Designing a minibinder against a Bacteroidota RNA polymerase sigma-70 factor

How can one small protein complement a surface where positively charged arginines lie beside oily leucines, isoleucines and valines? Covering nonpolar side chains is generally favorable, but taking a charge out of water is costly unless it finds a partner. This is the problem that a largely helical site on an RNA polymerase sigma-70 factor from Bacteroidota poses for an 80-residue minibinder.

The target sequence, which may be one domain of the protein: MLMPDDAVLQSEIALGNQGAFRELFEKHRAKLYNYLYTVVKSKEIAEEIVIDVFLKIWTGRELITEIRNMDAFLHKVAYNKALDFFRIASRNAALQKLIRREMEEAREKQADHRLQEWECKEIINRALERLSPQRRIIFTLSRMEGLSYDQIAEKLHLSRNTVRNTMAETLRSLRSYLKEHEINAVLLLCFLVSR

The starting binder: SDEDEELGIIIALYISALVSVASEATGVSEEEIRAFMDRAIEEEGEDLSEEEIENLTAEQRFQASMNALIDFLIVNIKLQ

Predicted structure:
């Protein structure tokens, strides 16, 4: 058994089945992304529109069983979002330059990656576990407990400069590790929505 | 410029939509998510002079917002 029919997935999604939503996303996202990338010519913008489309699906999931052709519906919604982007972008030369720059970058990063929920959690946990004890404590105090750098410095008996530099390196390391494993904001949002 | 201002508006609208979805998915209010992101952006940019902040391109502001959103999402996955 490989992938269920869209009709089966749509029925389960209407009932709130997050696993079915992830399967629908994985089944359609690569084709939708490729379409969007050829239109907007930016990897990040294409990825973000893909997530907008699927999050709209989840938000309106009560009506999802009324969709008879999921491919056609997804492309219609994506096309309209891309048109809105171009109406605004055509008036803005700086955005056009950004899109052109993103084209080169995105051509080099054509990865179709399928992850399960537990795999994303494991990769994030490993990213955090790879941090030194000091880096992990500073990250936790800042991002999970909401302490300012001054408060962290006082608590840990460090200079504010040490806290700031440690946090900067920590964030760079975490983001680099996630990027190596092809985890980005789109995938994380889809994981959270699929719960 | 007017062009950079328009790009900034477009990016702000796009980020706002992502925050709205994150809010629905996590149960955290949009206001709380924005406060988290603003603090993360401010801390990461604190070494920038007033002139450097004024000269940030829309692209640079977009990347800072996406980085802050990723931080929020990591926290929300770790806490569960």
């Amino acid at each position: 058994m490989l992938m269920p029919d869209d009709a089966v997935l749509q029925s389960e999604i209407a009932l709130g089945n997050q696993g079915a939503f992830r399967e629908l996303f994985e089944k359609h996202r690569a084709k939708l992304y490729n379409y969007l990338y050829t239109v907007v010519k930016s990897k990040e913008i294409a990825e973000e529109i893909v997530i907008d489309v699927f999050l709209k699906i989840w938000t309106g999931r009560e009506l999802i069983t009324e969709i008879r052709n999921m491919d056609a519906f997804l492309h219609k919604v994506a096309y309209n979002k891309a048109l809105d982007f171009f109406r605004i972008a055509s008036r803005n030369a700086a955005l056009q330059k950004l899109i052109r720059r993103e084209m080169e970058e995105a051509r080099e990063k054509q990865a179709d990656h399928r992850l399960q929920e537990w795999e994303c959690k494991e990769i994030i946990n490993r990213a955090l576990e790879r941090l030194s004890p000091q880096r992990r404590i500073i990250f936790t105090l800042s991002r999970m407990e909401g302490l300012s750098y001054d408060q962290i410095a006082e608590k840990l008996h460090l200079s504010r400069n040490t806290v700031r530099n440690t946090m900067a390196e920590t964030l760079r390391s975490l983001r680099s590790y996630l990027k190596e494993h092809e985890i980005n904001a789109v995938l994380l949002l889809c994981f959270l929505v699929s719960r | 410029s007017d062009e950079d201002e328009e790009l900034g508006i477009i990016i702000a609208l796009y980020i706002s939509a992502l925050v709205s979805v994150a809010s629905e998915a996590t149960g955290v209010s949009e206001e709380e998510i924005r406060a988290f992101m603003d603090r993360a952006i401010e801390e990461e940019g604190e070494d920038l002079s007033e002139e450097e902040i004024e000269n940030l391109t829309a692209e640079q502001r977009f990347q800072a917002s996406m980085n802050a959103l990723i931080d929020f999402l990591i926290v929300n996955i770790k806490l569960q």

All structures and binding changes described here are computational predictions, not experimental observations. Each candidate is built on the running best, initially the starting binder, and compared with it. Substitutions are always in the binder, and target residues are marked as such.

1. D71, in binder helix 4, forms salt bridges with target R143 and R175. What happens when D71Q removes its charge? Result: The candidate scores above the start and becomes the running best. Q71 hydrogen-bonds to target R143 and rests against target L171. The binder also shifts, so the gain may reflect its new seating as much as the glutamine itself.

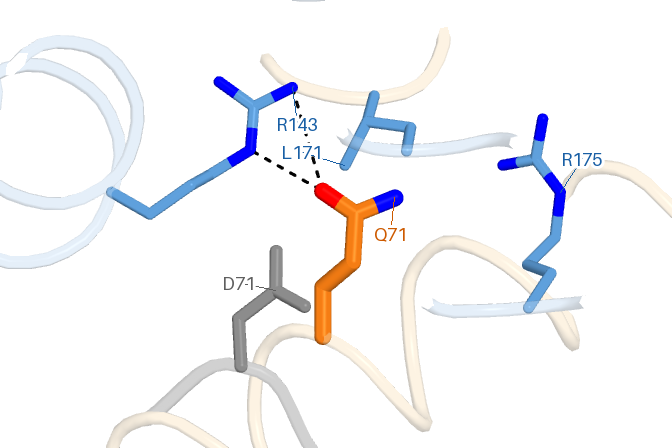
D71Q with target R143, L171 and R175, showing the old side chain in gray, the new one in orange and target residues in blue. In every panel, a dashed line is a polar contact in that particular model; the text goes by what most predictions agree on, which may be fewer bonds.

2. In helix 2, binder R39 hydrogen-bonds to the backbone of target S142 and lies near the like-charged target R143, while binder E44 touches target L171 and pairs with target R175. How do R39M and E44D fare? Result: The modelled interface deteriorates, and neither is kept. Both new residues contact target R143, with D44 forming a salt bridge, but the former partners are lost. Methionine cannot replace arginine's hydrogen bond, and aspartate may be too short to reach target R175.

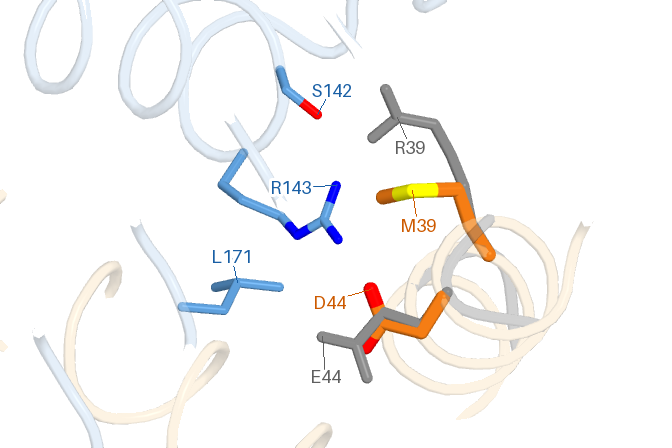
R39M and E44D with target S142, R143 and L171, the old binder overlaid on the new pose.

3. In helix 1, binder I11 has no steady target contact, and V21 only grazes target M103, L189 and V193. What follows from I11Y and V21I? Result: The pair is expected to help and is carried forward. Y11 hydrogen-bonds to the backbone of target T38 and leans on target K41, while I21 nestles against target Q96, I99 and R100. The pose shifts too. Larger side chains plausibly engage this helix better, though neither can be credited alone.

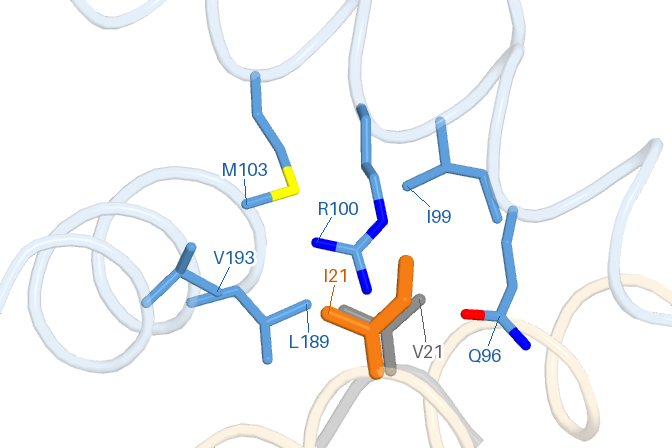
V21I with target Q96, I99, R100, M103, L189 and V193, the old binder overlaid on the new pose.

4. Binder R39 still lies near target R143, and I77 in helix 4 sits against target K121, I124, L188, F191 and L192. What do R39K and I77S do? Result: This candidate scores below the running best and is set aside. K39 makes hydrogen bonds to target S142 and the backbone of target L147, but S77 scarcely reaches its neighbors. The loss of isoleucine's nonpolar bulk probably outweighs the new polar contacts.

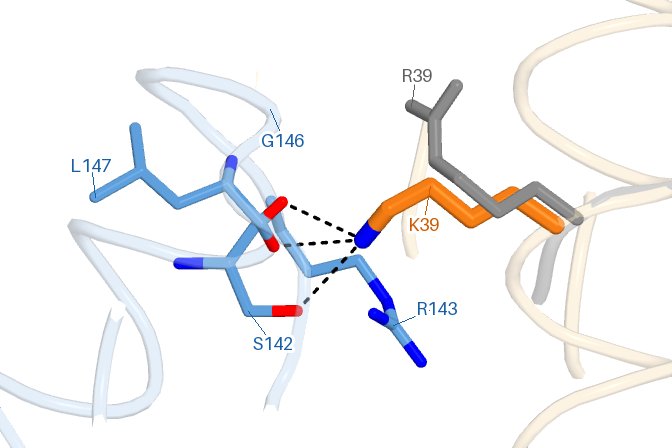
R39K with target S142, R143, G146 and L147, the old binder overlaid on the new pose.

5. In helix 1, binder E3 contacts target Y79, partly through a backbone hydrogen bond, and L18 rests on target I99. How does the interface respond to E3K and L18R? Result: The substitutions are expected to hurt and are dropped. R18 forms a salt bridge with target E102 and touches target L189, but leaves target I99, while K3 has no steady partner. Other helix 1 contacts disappear, suggesting that the new ion pair cannot compensate for a less well seated helix.

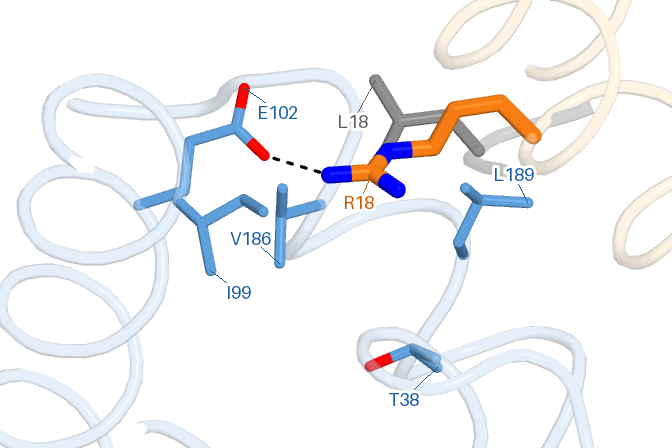
L18R with target T38, I99, E102, V186 and L189.

6. Binder E43, in helix 2, forms a salt bridge with target R143 and lies against target Y149. What is the effect of E43L alone? Result: The modelled interface deteriorates sharply, so E43 stays. Leucine still touches target Y149 but cannot pair with the arginine. Because this substitution stands alone, it strongly suggests that the carboxylate matters here.

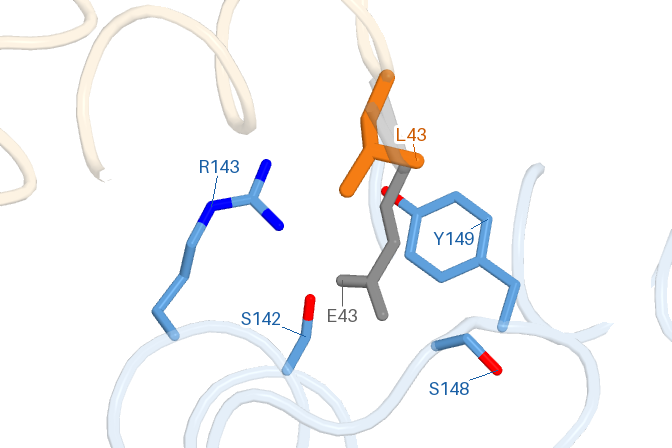
E43L with target S142, R143, S148 and Y149.

7. Binder N76, in helix 4, only brushes target R195. Does lengthening it with N76Q matter? Result: The candidate scores about level with the running best and is not adopted. Q76 reaches target L192, while binder I70 loses contact with target L188. These changes may offset each other, or both may be minor.

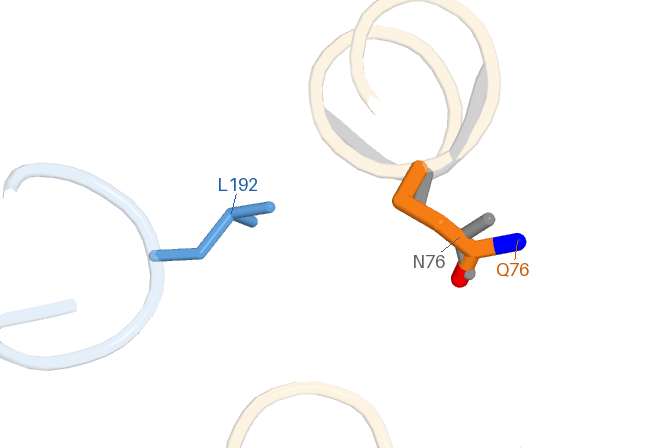
N76Q with target L192.

8. Along helix 4, binder I70 touches target A185 and L188, and Q71 contacts target R143 and L171. Binder K78 hydrogen-bonds to target N125 and lies against target L128 and M144, while L79 has no steady partner. What comes of I70Q, Q71D, K78L and L79R together? Result: The modelled interface improves, and all four enter the running best. Q70 meets target N184 and A185, and D71 regains its salt bridges with target R143 and R175. L78 fits against target I124, L128 and M144, and R79 hydrogen-bonds to that methionine's backbone. Leucine plausibly suits this oily patch better than lysine, but no substitution is isolated, so this does not show that aspartate beats glutamine at position 71.

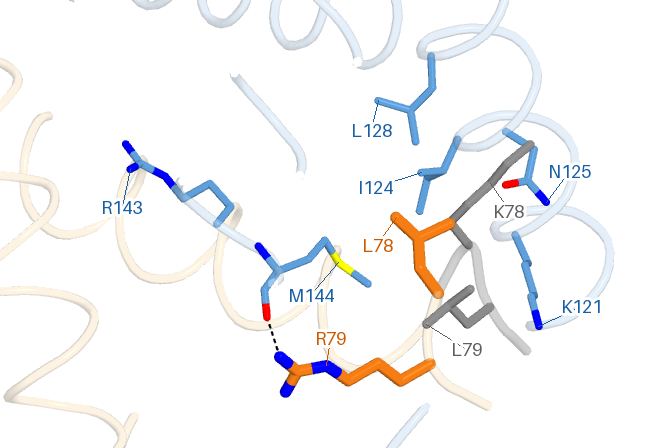
K78L and L79R with target K121, I124, N125, L128, R143 and M144.

9. Binder E46, in a loop, pairs with target R160 and R164, and V75 in helix 4 touches target R143 and M144. Where do E46Y and V75E leave the design? Result: It scores below the running best, which stands. Y46 contacts target R164, N165 and A168 but forfeits the salt bridges. E75 pairs with target R143, while binder E43 and E44 lose their bridges to it. The added acid may simply displace existing partners.

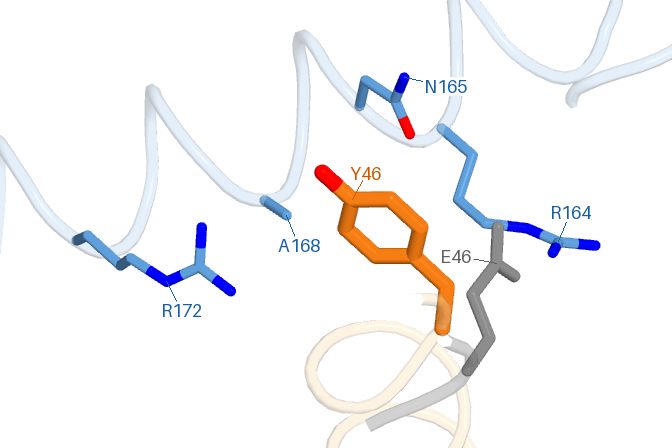
E46Y with target R164, N165, A168 and R172, the old binder overlaid on the new pose.

10. The next binder loop residue, D47, forms a salt bridge with target R164. What does D47P bring? Result: The modelled interface is essentially unchanged, and D47 is retained. Proline stays against the arginine without an ion pair. This bridge seems dispensable, perhaps because binder E46 also pairs with target R164.

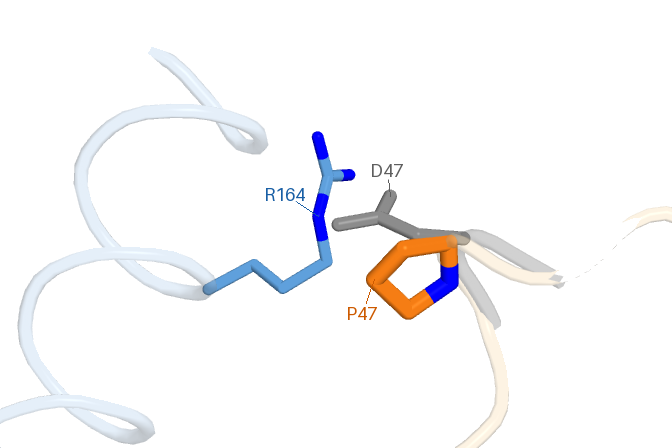
D47P with target R164, the old binder overlaid on the new pose.

11. Binder R39 bonds to the backbone of target S142, E43 and D47 pair with target R143 and R164 respectively, and Q70 touches target N184 and A185. How do R39F, E43R, D47K and Q70H perform? Result: The candidate scores far below the running best and is discarded. H70 gains contacts with target L178 and the backbone of target I183, but F39 and K47 hardly reach the target. R43 loses the salt bridge and sits near the positive target R160. Charge reversal beside these arginines is a likely cause, consistent with the cost of E43L.

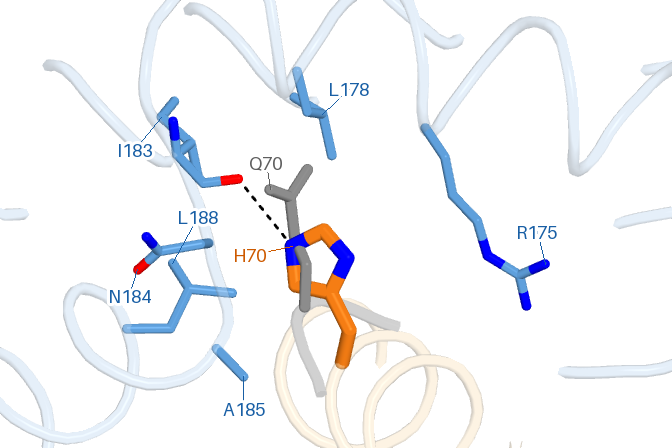
Q70H with target R175, L178, I183, N184, A185 and L188.

12. Binder E6, in helix 1, has no steady target contact, while L78 sits against target I124, L128 and M144. What if E6F and L78F make both aromatic? Result: Little changes in predicted binding, and neither is kept. F6 meets target Y79 and L83, and F78 lies against target K121, I124 and N125. Binder R79 and Q80 lose their hydrogen bonds to the target, so gains and losses may cancel.

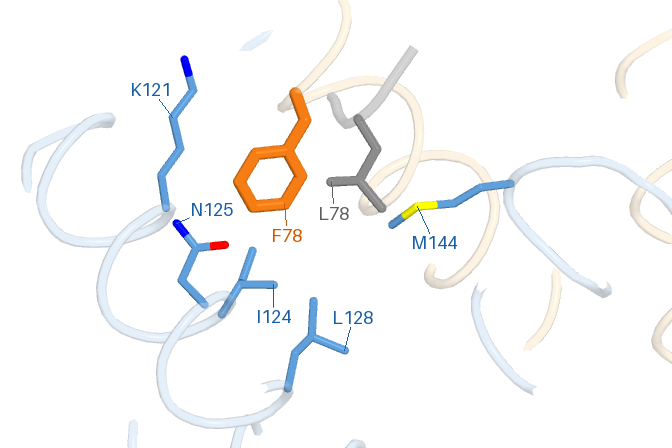
L78F with target K121, I124, N125, L128 and M144.

13. Binder E6 remains unengaged, and N67 in helix 4 rests on target R175. Do E6I and N67F shift the balance? Result: The candidate roughly ties with the running best, which stays. I6 reaches target Y79 and L83, and F67 keeps the arginine contact. As in the previous candidate, extra contact around target Y79 brings no evident net benefit.

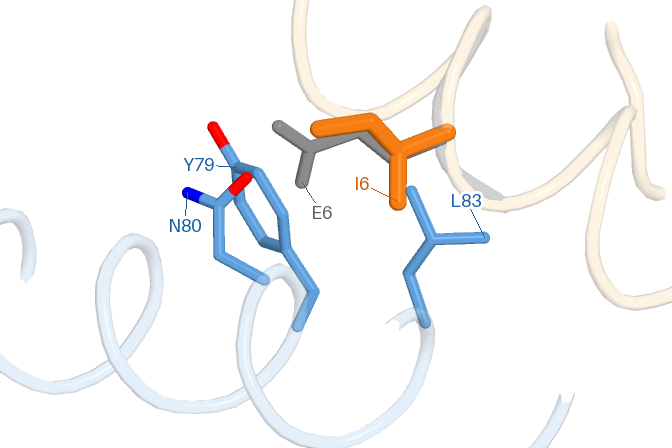
E6I with target Y79, N80 and L83, the old binder overlaid on the new pose.

14. Neither binder I9 in helix 1 nor E30 in helix 2 touches the target steadily. What should be expected of I9S and E30D? Result: They are expected neither to help nor to hurt, and are not carried forward. S9 and D30 also lack steady contacts, which probably explains the indifference.

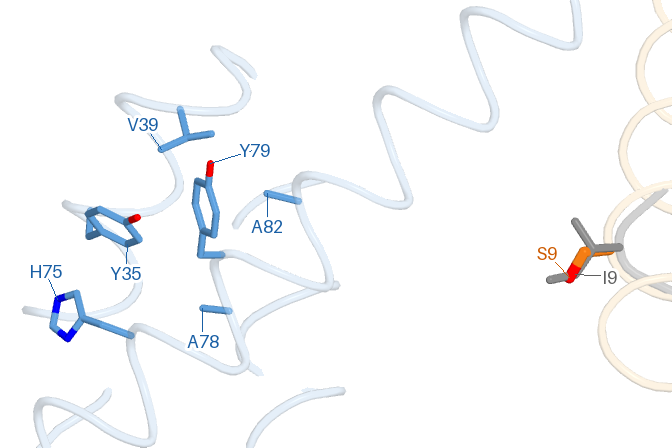
I9S with target Y35, V39, H75, A78, Y79 and A82.

15. In helix 1, binder E6 and S16 lack steady partners and I10 grazes target V39. In helix 4, L73 lies against target A185, L188, L189 and L192. How do E6I, I10L, S16A and L73V turn out? Result: The modelled interface holds about steady, leaving the running best in place. None of the new helix 1 residues engages the target, while V73 keeps the leucine contacts but loses target A185. A smaller hydrophobic residue appears adequate here.

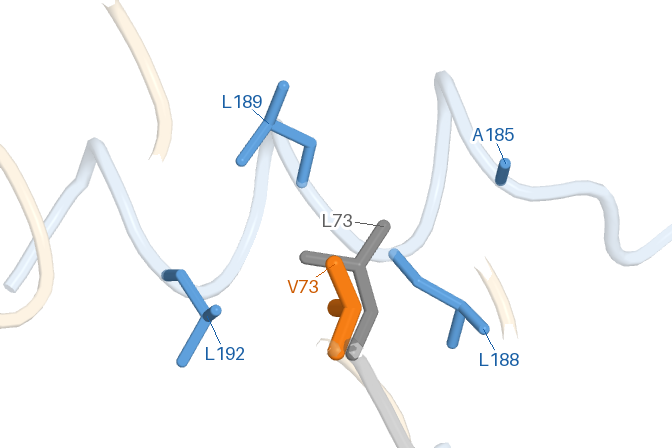
L73V with target A185, L188, L189 and L192.

16. Binder S16 and, in helix 2, D38 make no steady contact, whereas A17 touches target L95 and Q70 touches target N184 and A185. What is the effect of S16G, A17G, D38E and Q70E? Result: The candidate scores on a par with the running best and does not replace it. G16 and E38 remain unengaged, and G17 and E70 only skim the target. New backbone hydrogen bonds from binder N76 and I77 to target R195 may offset the lost packing.

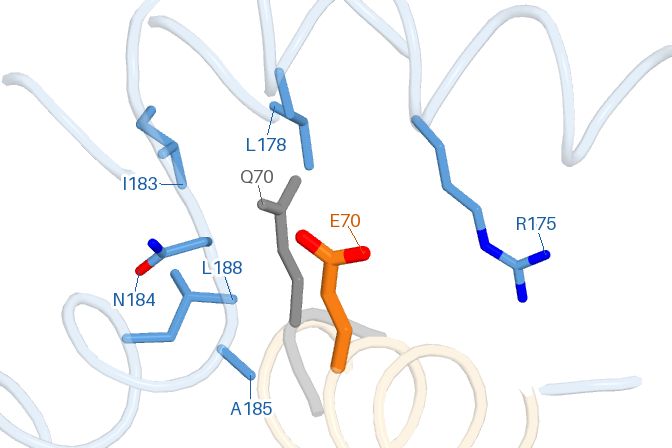
Q70E with target R175, L178, I183, N184, A185 and L188.

The overall best is candidate 8, which scores far above the start and has a confidently predicted interface. It carries I11Y, V21I, I70Q, K78L and L79R, with position 71 back at aspartate.

Its sequence: SDEDEELGIIYALYISALVSIASEATGVSEEEIRAFMDRAIEEEGEDLSEEEIENLTAEQRFQASMNALQDFLIVNILRQ

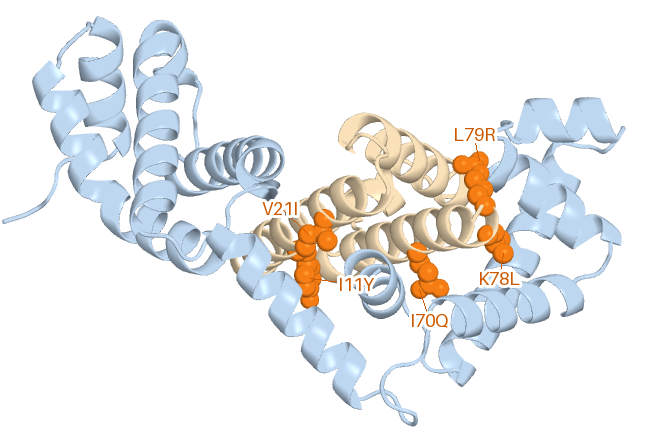
The final complex, with the target in pale blue, the binder in pale orange and side chains that differ from the start as orange spheres.

Against this target, the predictions favor acidic side chains facing the arginines. Binder E43, paired with target R143, has the clearest support. Binder E44, reaching target R143 and R175, and E46, reaching target R160 and R164, also appear valuable, although they are only changed alongside other residues. Position 71 accommodates aspartate or glutamine, and position 47 can give up its charge for proline. Binder R39 and R79 supply hydrogen bonds to the target backbone.

Beside these charges, the predictions favor nonpolar side chains at binder positions 73, 74, 75, 77 and 78, covering the surface around target I124, L128, M144, L178 and L188. In helix 1, they favor hydrophobic L18 and I21 against target I99. Binder Y11 arrives with I21 but has no steady contact in the final model, so its role is uncertain.

Above all, the predictions argue against removing or reversing the charge at binder position 43. Combined substitutions also caution against a small polar residue at 77, a positive charge at 18 or another acid at 75, since new polar contacts do not appear to repay the loss of established packing and salt bridges.